# Mutating a minibinder against a Eubacteriales riboflavin biosynthesis protein

Target, a riboflavin biosynthesis protein from Eubacteriales: MIDITENIIPIPPTATALGFFDGLHLGHMKVVEECFRHGGLCPAMFTFHSNTALPKRERIENLLTNDMKLEKLAEAGVQYIYSPDFNSVCDYTARDFIEKVLVKIMNAKVVVCGFDFRLGAGGGSDAEELKCICREYGINVVIIPPFSLDGCVVHSTAIKNLIKSGEIAKANKLLGYDFSIEGRVIEGNRIGRTIGSPTINQRFPENIVMPRFGVYKSVTYLDGRVMPSVTNIGVKPTVDYKDSPLAETHIMDFDGDLYGRTLRVSLLDFIRPERRFDSVGELKAQLDKDKITAKQ

Starting minibinder, 85 residues: SNEELRRFLERLLEFLRELRGKYQIVRVRYRGRSIRLWVRSSRPFTEEQLRRLERFFEDSLGPPPERVEREDGEYRVRYDIRLPR

In the starting model, the binder's first strand pairs with the target's N-terminal strand through backbone hydrogen bonds to M1 and D3. The binder's first helix covers target I2, I9 and P10. Alongside lies a helical target surface, where L70 and A74 sit among the acidic D67, E71 and E75.

Nothing here is measured: structures and outcomes alike are computed predictions. Each mutant is built on the current lead, initially the starting design.

## N2->W/I25->Y

As a result of N2->W/I25->Y, predicted affinity decreases. Binder I25, on the first strand, nestles against target M1, L70 and A74. Tyrosine keeps only L70 of these and hydrogen-bonds to target D67, while binder Q24 loses its backbone bond to target M1. The ring may be too bulky, though binder W2, still against target P10, could share the blame.

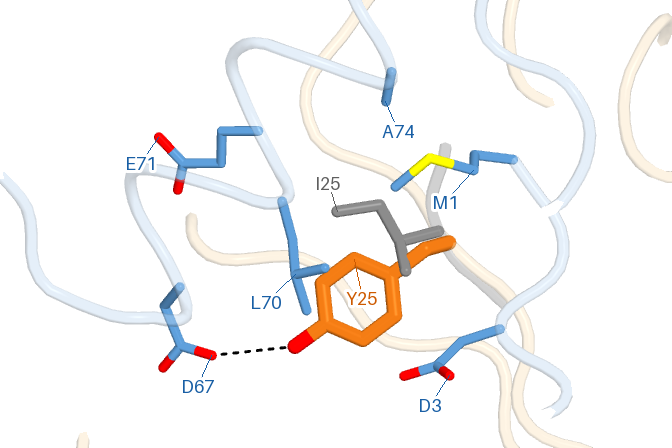
I25->Y, old side chain gray and new orange, with target M1, D67, L70 and A74 in blue. Throughout, dashed lines are the polar contacts of just the one model drawn; only those that persist from model to model count as bonds in the text.

## Y30->H/R40->E

Judged against the current lead, Y30->H/R40->E leaves predicted binding about the same and is not kept. Either ring at binder position 30 rests on target N7. Binder R40, on the second strand, forms salt bridges with target D67 and E71 but sits near target R264; glutamate makes no stable contact. Perhaps the lost attraction and the relieved repulsion offset each other.

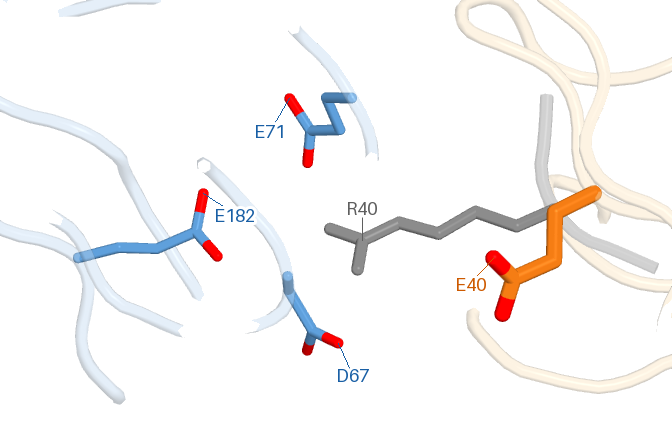
R40->E beside target D67, E71 and E182.

## N2->M/V28->R

For binding to the target, N2->M/V28->R is predicted to be very harmful. The mutant cannot be placed reliably, so its contacts are unknown. In the lead, binder N2 touches target P10, and binder V28 only grazes target D3, E6 and N7. A long, charged arginine may not fit on the pairing strand, but its effect is not isolated.

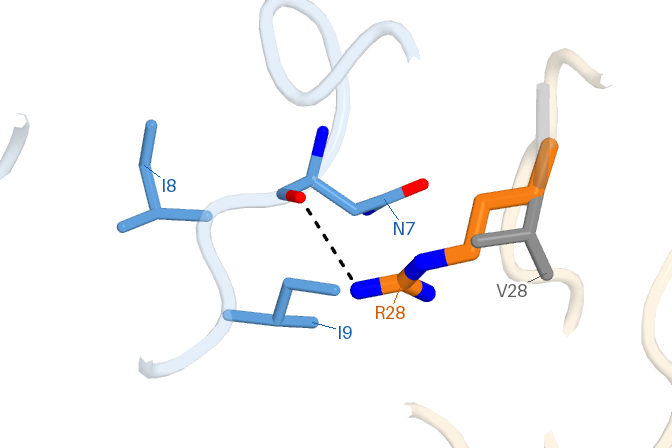
V28->R near target N7, I8 and I9.

## L13->T/Y23->L

The modelled consequence of L13->T/Y23->L for complex formation is a large loss, with no trustworthy docking arrangement. In the lead, the binder's helical L13 covers target M1 and I2, while its loop residue Y23 lies across target E71, A74 and E75. Threonine offers less nonpolar surface, and leucine cannot replace tyrosine's hydrogen bond to target E71. Either could matter.

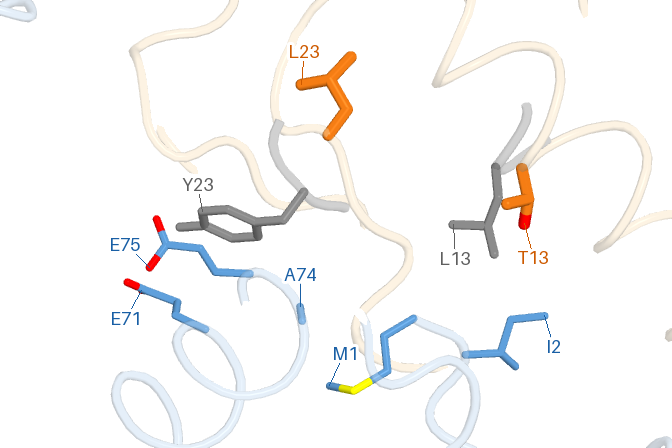
L13->T/Y23->L laid onto the lead's pose, with target M1, I2, E71, A74 and E75.

## R27->N/R29->G

With R27->N/R29->G, computed affinity drops. These first-strand arginines form salt bridges with target D3 and E6, respectively. Asparagine still hydrogen-bonds to D3, but glycine hardly reaches E6. Lost charge pairing may be the cost in this pose, and glycine may also loosen the strand.

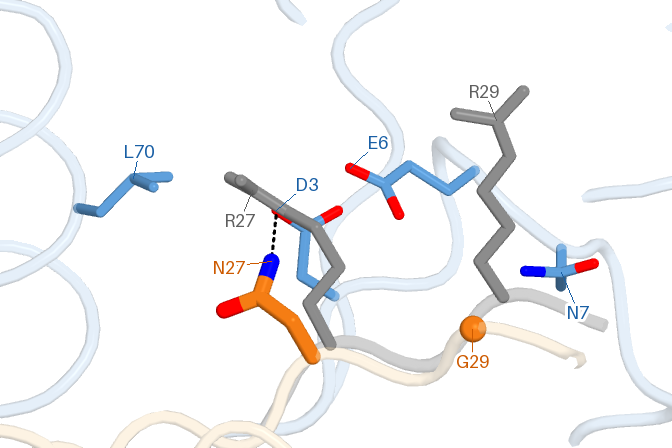
R27->N/R29->G with target D3, E6, N7 and L70.

## V26->T/R29->F

Compared with the current lead, V26->T/R29->F greatly diminishes predicted binding, and no dependable complex emerges. In the lead, binder V26 makes backbone bonds to target M1 and D3. Threonine could make these too, but adds polarity at the centre of the pairing, while phenylalanine gives up the salt bridge to target E6. The two effects cannot be separated.

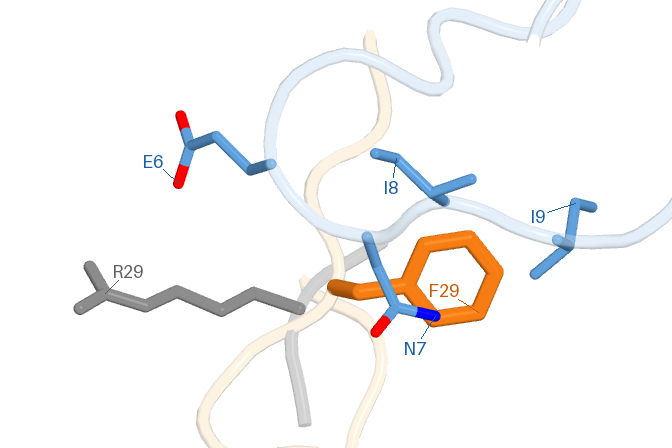
R29->F superimposed on the lead's pose, near target E6, N7, I8 and I9.

## E10->L/R27->F

E10->L/R27->F is expected to harm binding severely. The binder's placement becomes uncertain, leaving only the old contacts to go on: helix residue E10 hydrogen-bonds to target Y80, and R27 pairs with target D3. Neither hydrophobic replacement can supply those polar interactions, which may explain the loss.

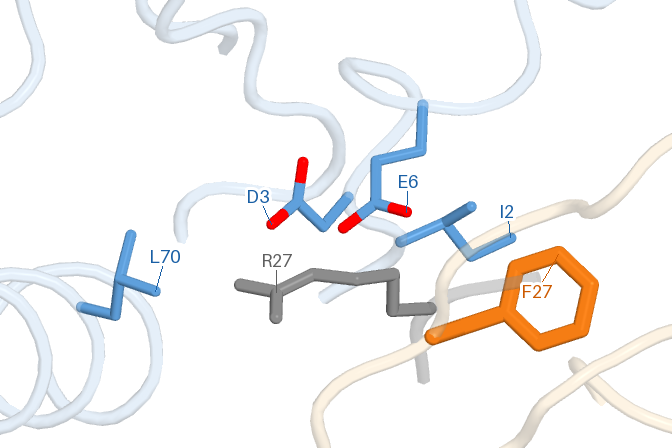
R27->F laid onto the lead's pose, with target I2, D3, E6 and L70.

## L13->F/Q24->M

For modelled complex formation, L13->F/Q24->M makes little difference, so the lead stays. Binder M24 keeps the bond to target M1, as a backbone interaction readily can. Binder F13 touches target M1 but not I2, and the binder helix also loses contacts from R6 and L9. A new backbone hydrogen bond from binder Y30 to target N7 may compensate.

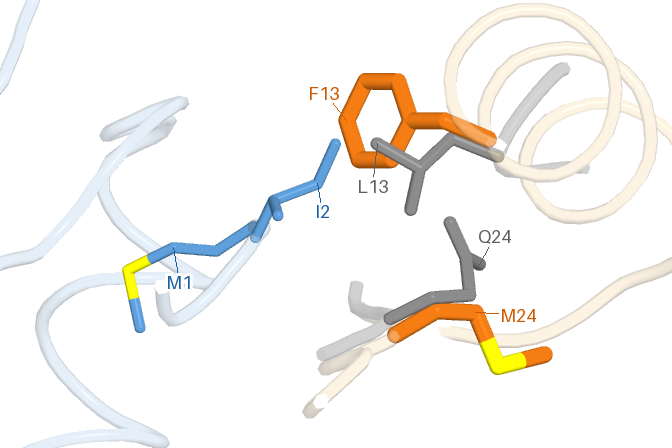
L13->F/Q24->M beside target M1 and I2.

## Y30->V/D72->G

As a result of Y30->V/D72->G, predicted affinity increases, and this mutant becomes the current lead. Valine preserves the contact with target N7, while glycine removes a binder loop carboxylate from beside target E182. Relief of that repulsion is plausible, though neither mutation is tested alone.

The pose also shifts. Binder V28 gains a backbone bond to target M1, binder R27 reaches target L70, and binder Y23 leaves target E71 and A74.

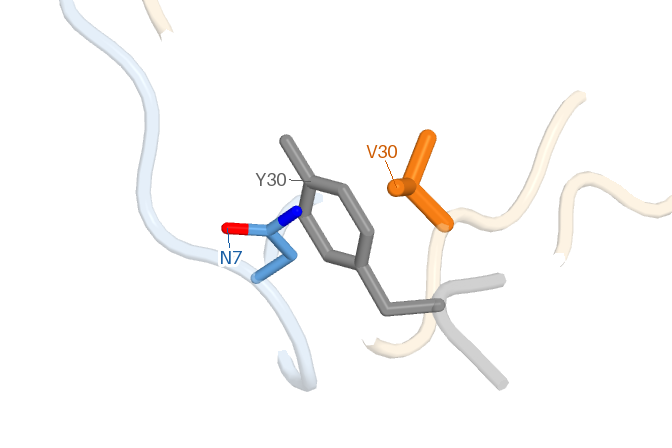
Y30->V next to target N7, with the old binder laid onto the new pose.

## I25->F/Y75->M

Judged against the new lead, I25->F/Y75->M weakens predicted binding. In the lead, binder I25 now contacts target E71, A74 and E75; phenylalanine instead meets target M1 and L70. As the binder moves, its R27 loses a salt bridge to target D67. Binder loop residue Y75 rests on target D223 and G224, contacts that methionine drops, so either site could be responsible.

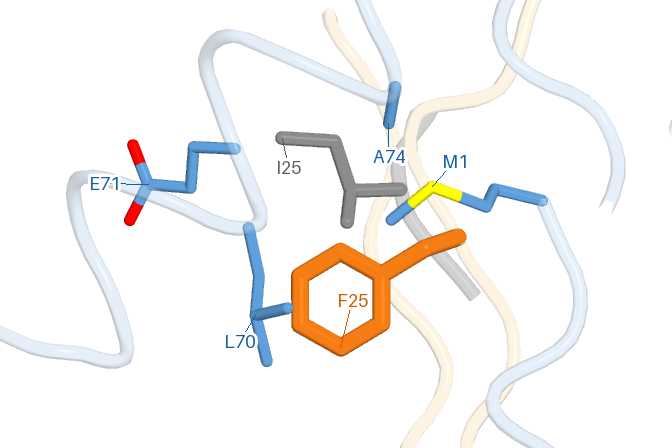
I25->F with target M1, L70, E71 and A74, the old binder overlaid on the new pose.

## R27->P/R29->E

For predicted binding, R27->P/R29->E is roughly neutral and is not carried forward. The salt bridges from binder R27 to target D67 and from binder R29 to target E6 disappear, and both replacements merely brush the target. The binder adopts a different pose, and these contacts do not explain why it fares no worse.

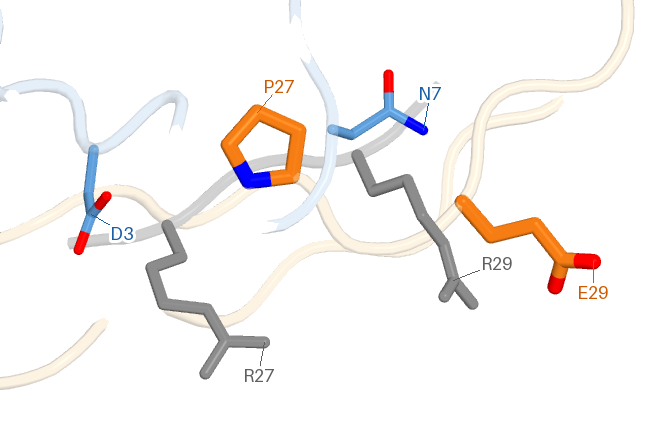
R27->P/R29->E near target D3 and N7, with the old binder laid onto the new pose.

## L5->S/V26->Y

The computed effect of L5->S/V26->Y on complex formation is a large loss. Binder position 5, on the first helix, makes only glancing contact before and after, and binder Y26 retains the backbone bond to target M1. However, binder L9 slides from target I2 to I9, and binder I25 leaves target A74 and E75. The larger ring may displace the binder, or serine may weaken its helix.

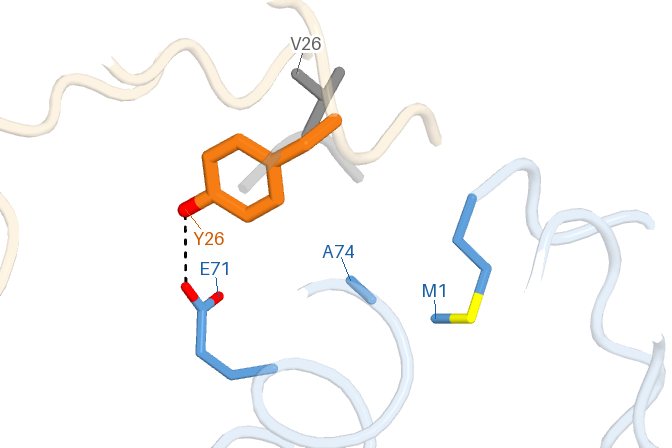
V26->Y with target M1, E71 and A74.

## V28->A/R40->M

With V28->A/R40->M, predicted affinity rises sharply, making this the current lead. Binder R40 bridges to target E71 and E75 but lies near target R264; methionine lies against target D67 and E71 without that repulsion. Binder position 28 gives up its backbone bonds to target M1 and D3.

In the shifted pose, binder L5 and R6 gain contact with target N7 and P10, and binder Y23 recovers its hydrogen bond to target E71. Uncharged packing and a smaller strand residue may let the binder settle better, but the credit belongs to the pair.

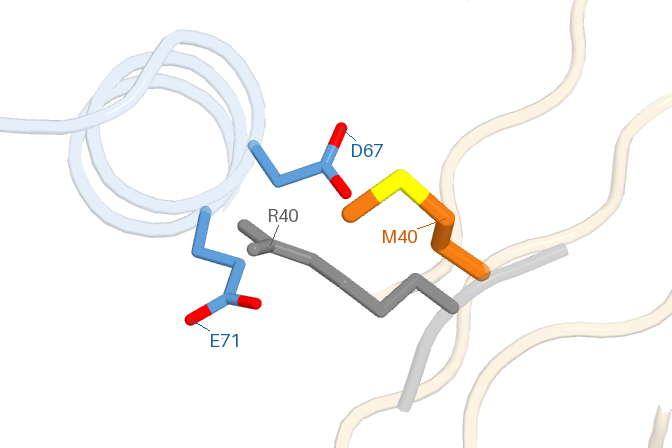
R40->M beside target D67 and E71, the old binder overlaid on the new pose.

## R6->A/G73->D

Relative to the current lead, R6->A/G73->D diminishes expected binding. Alanine still touches target I9 and P10, while aspartate brings a previously uninvolved binder loop position close to target D223. The pose shifts, separating binder L5 from target N7 and binder Y23 from target E71. Repulsion between the acids may contribute, as may the shorter helix side chain.

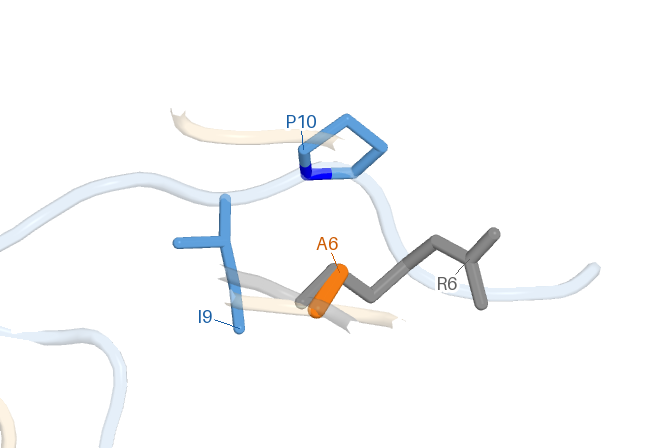
R6->A with target I9 and P10.

## E3->D/I25->V

For binding to the target, E3->D/I25->V is predicted to be very harmful, conservative as it looks. Binder E3 only skims target P10, and aspartate has no lasting contact. Valine keeps target M1 and L70 but no longer reaches A74, and binder L5, R6 and V30 lose contacts too. Isoleucine's extra carbon may help seat the interface, although aspartate is also a poorer helix former than glutamate.

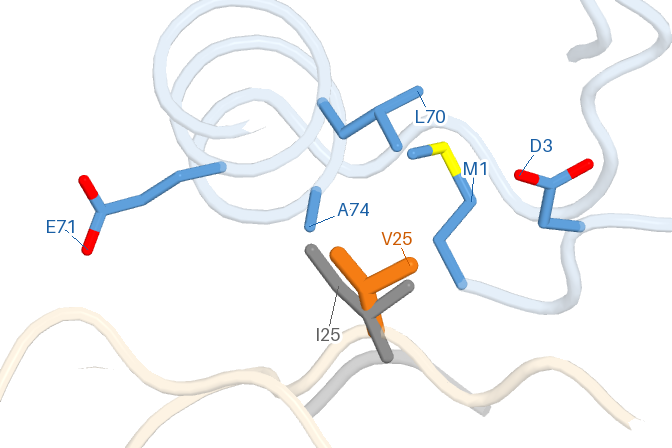
I25->V with target M1, L70, E71 and A74.

## The resulting design

The best design carries V28->A/Y30->V/R40->M/D72->G. Its interface is modelled with confidence, and its predicted binding is far better than that of the start.

Final sequence: SNEELRRFLERLLEFLRELRGKYQIVRARVRGRSIRLWVMSSRPFTEEQLRRLERFFEDSLGPPPERVEREGGEYRVRYDIRLPR

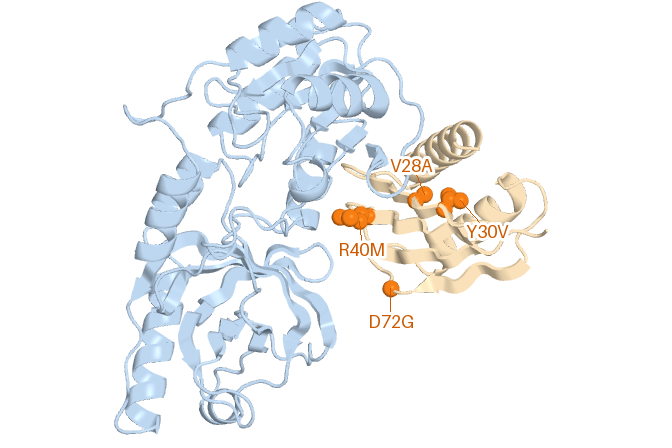
The whole final complex, target pale blue and binder pale orange, with side chains that differ from the start as orange spheres.

## What this target wants from a binder

The predictions favor a binder strand paired with target M1 and D3 through the backbone of positions 24 and 26. Around it, they favor nonpolar packing: binder I25 against target M1, L70 and A74, and binder L9, L13 and V26 against target I2. Binder Y23 and E10 add hydrogen bonds to target E71 and Y80. Binder R27 and R29 suit target D3 and E6, though a different pose manages without them.

Nearby, the predictions favor small side chains at binder positions 28 and 30, uncharged methionine at 40, and no acid at 72 or 73, near target E182 and D223. They disfavor mutants with an aromatic or a shorter side chain at 25, threonine or tyrosine at 26, or arginine at 28. Because all mutations come in pairs, each single-position preference remains an inference.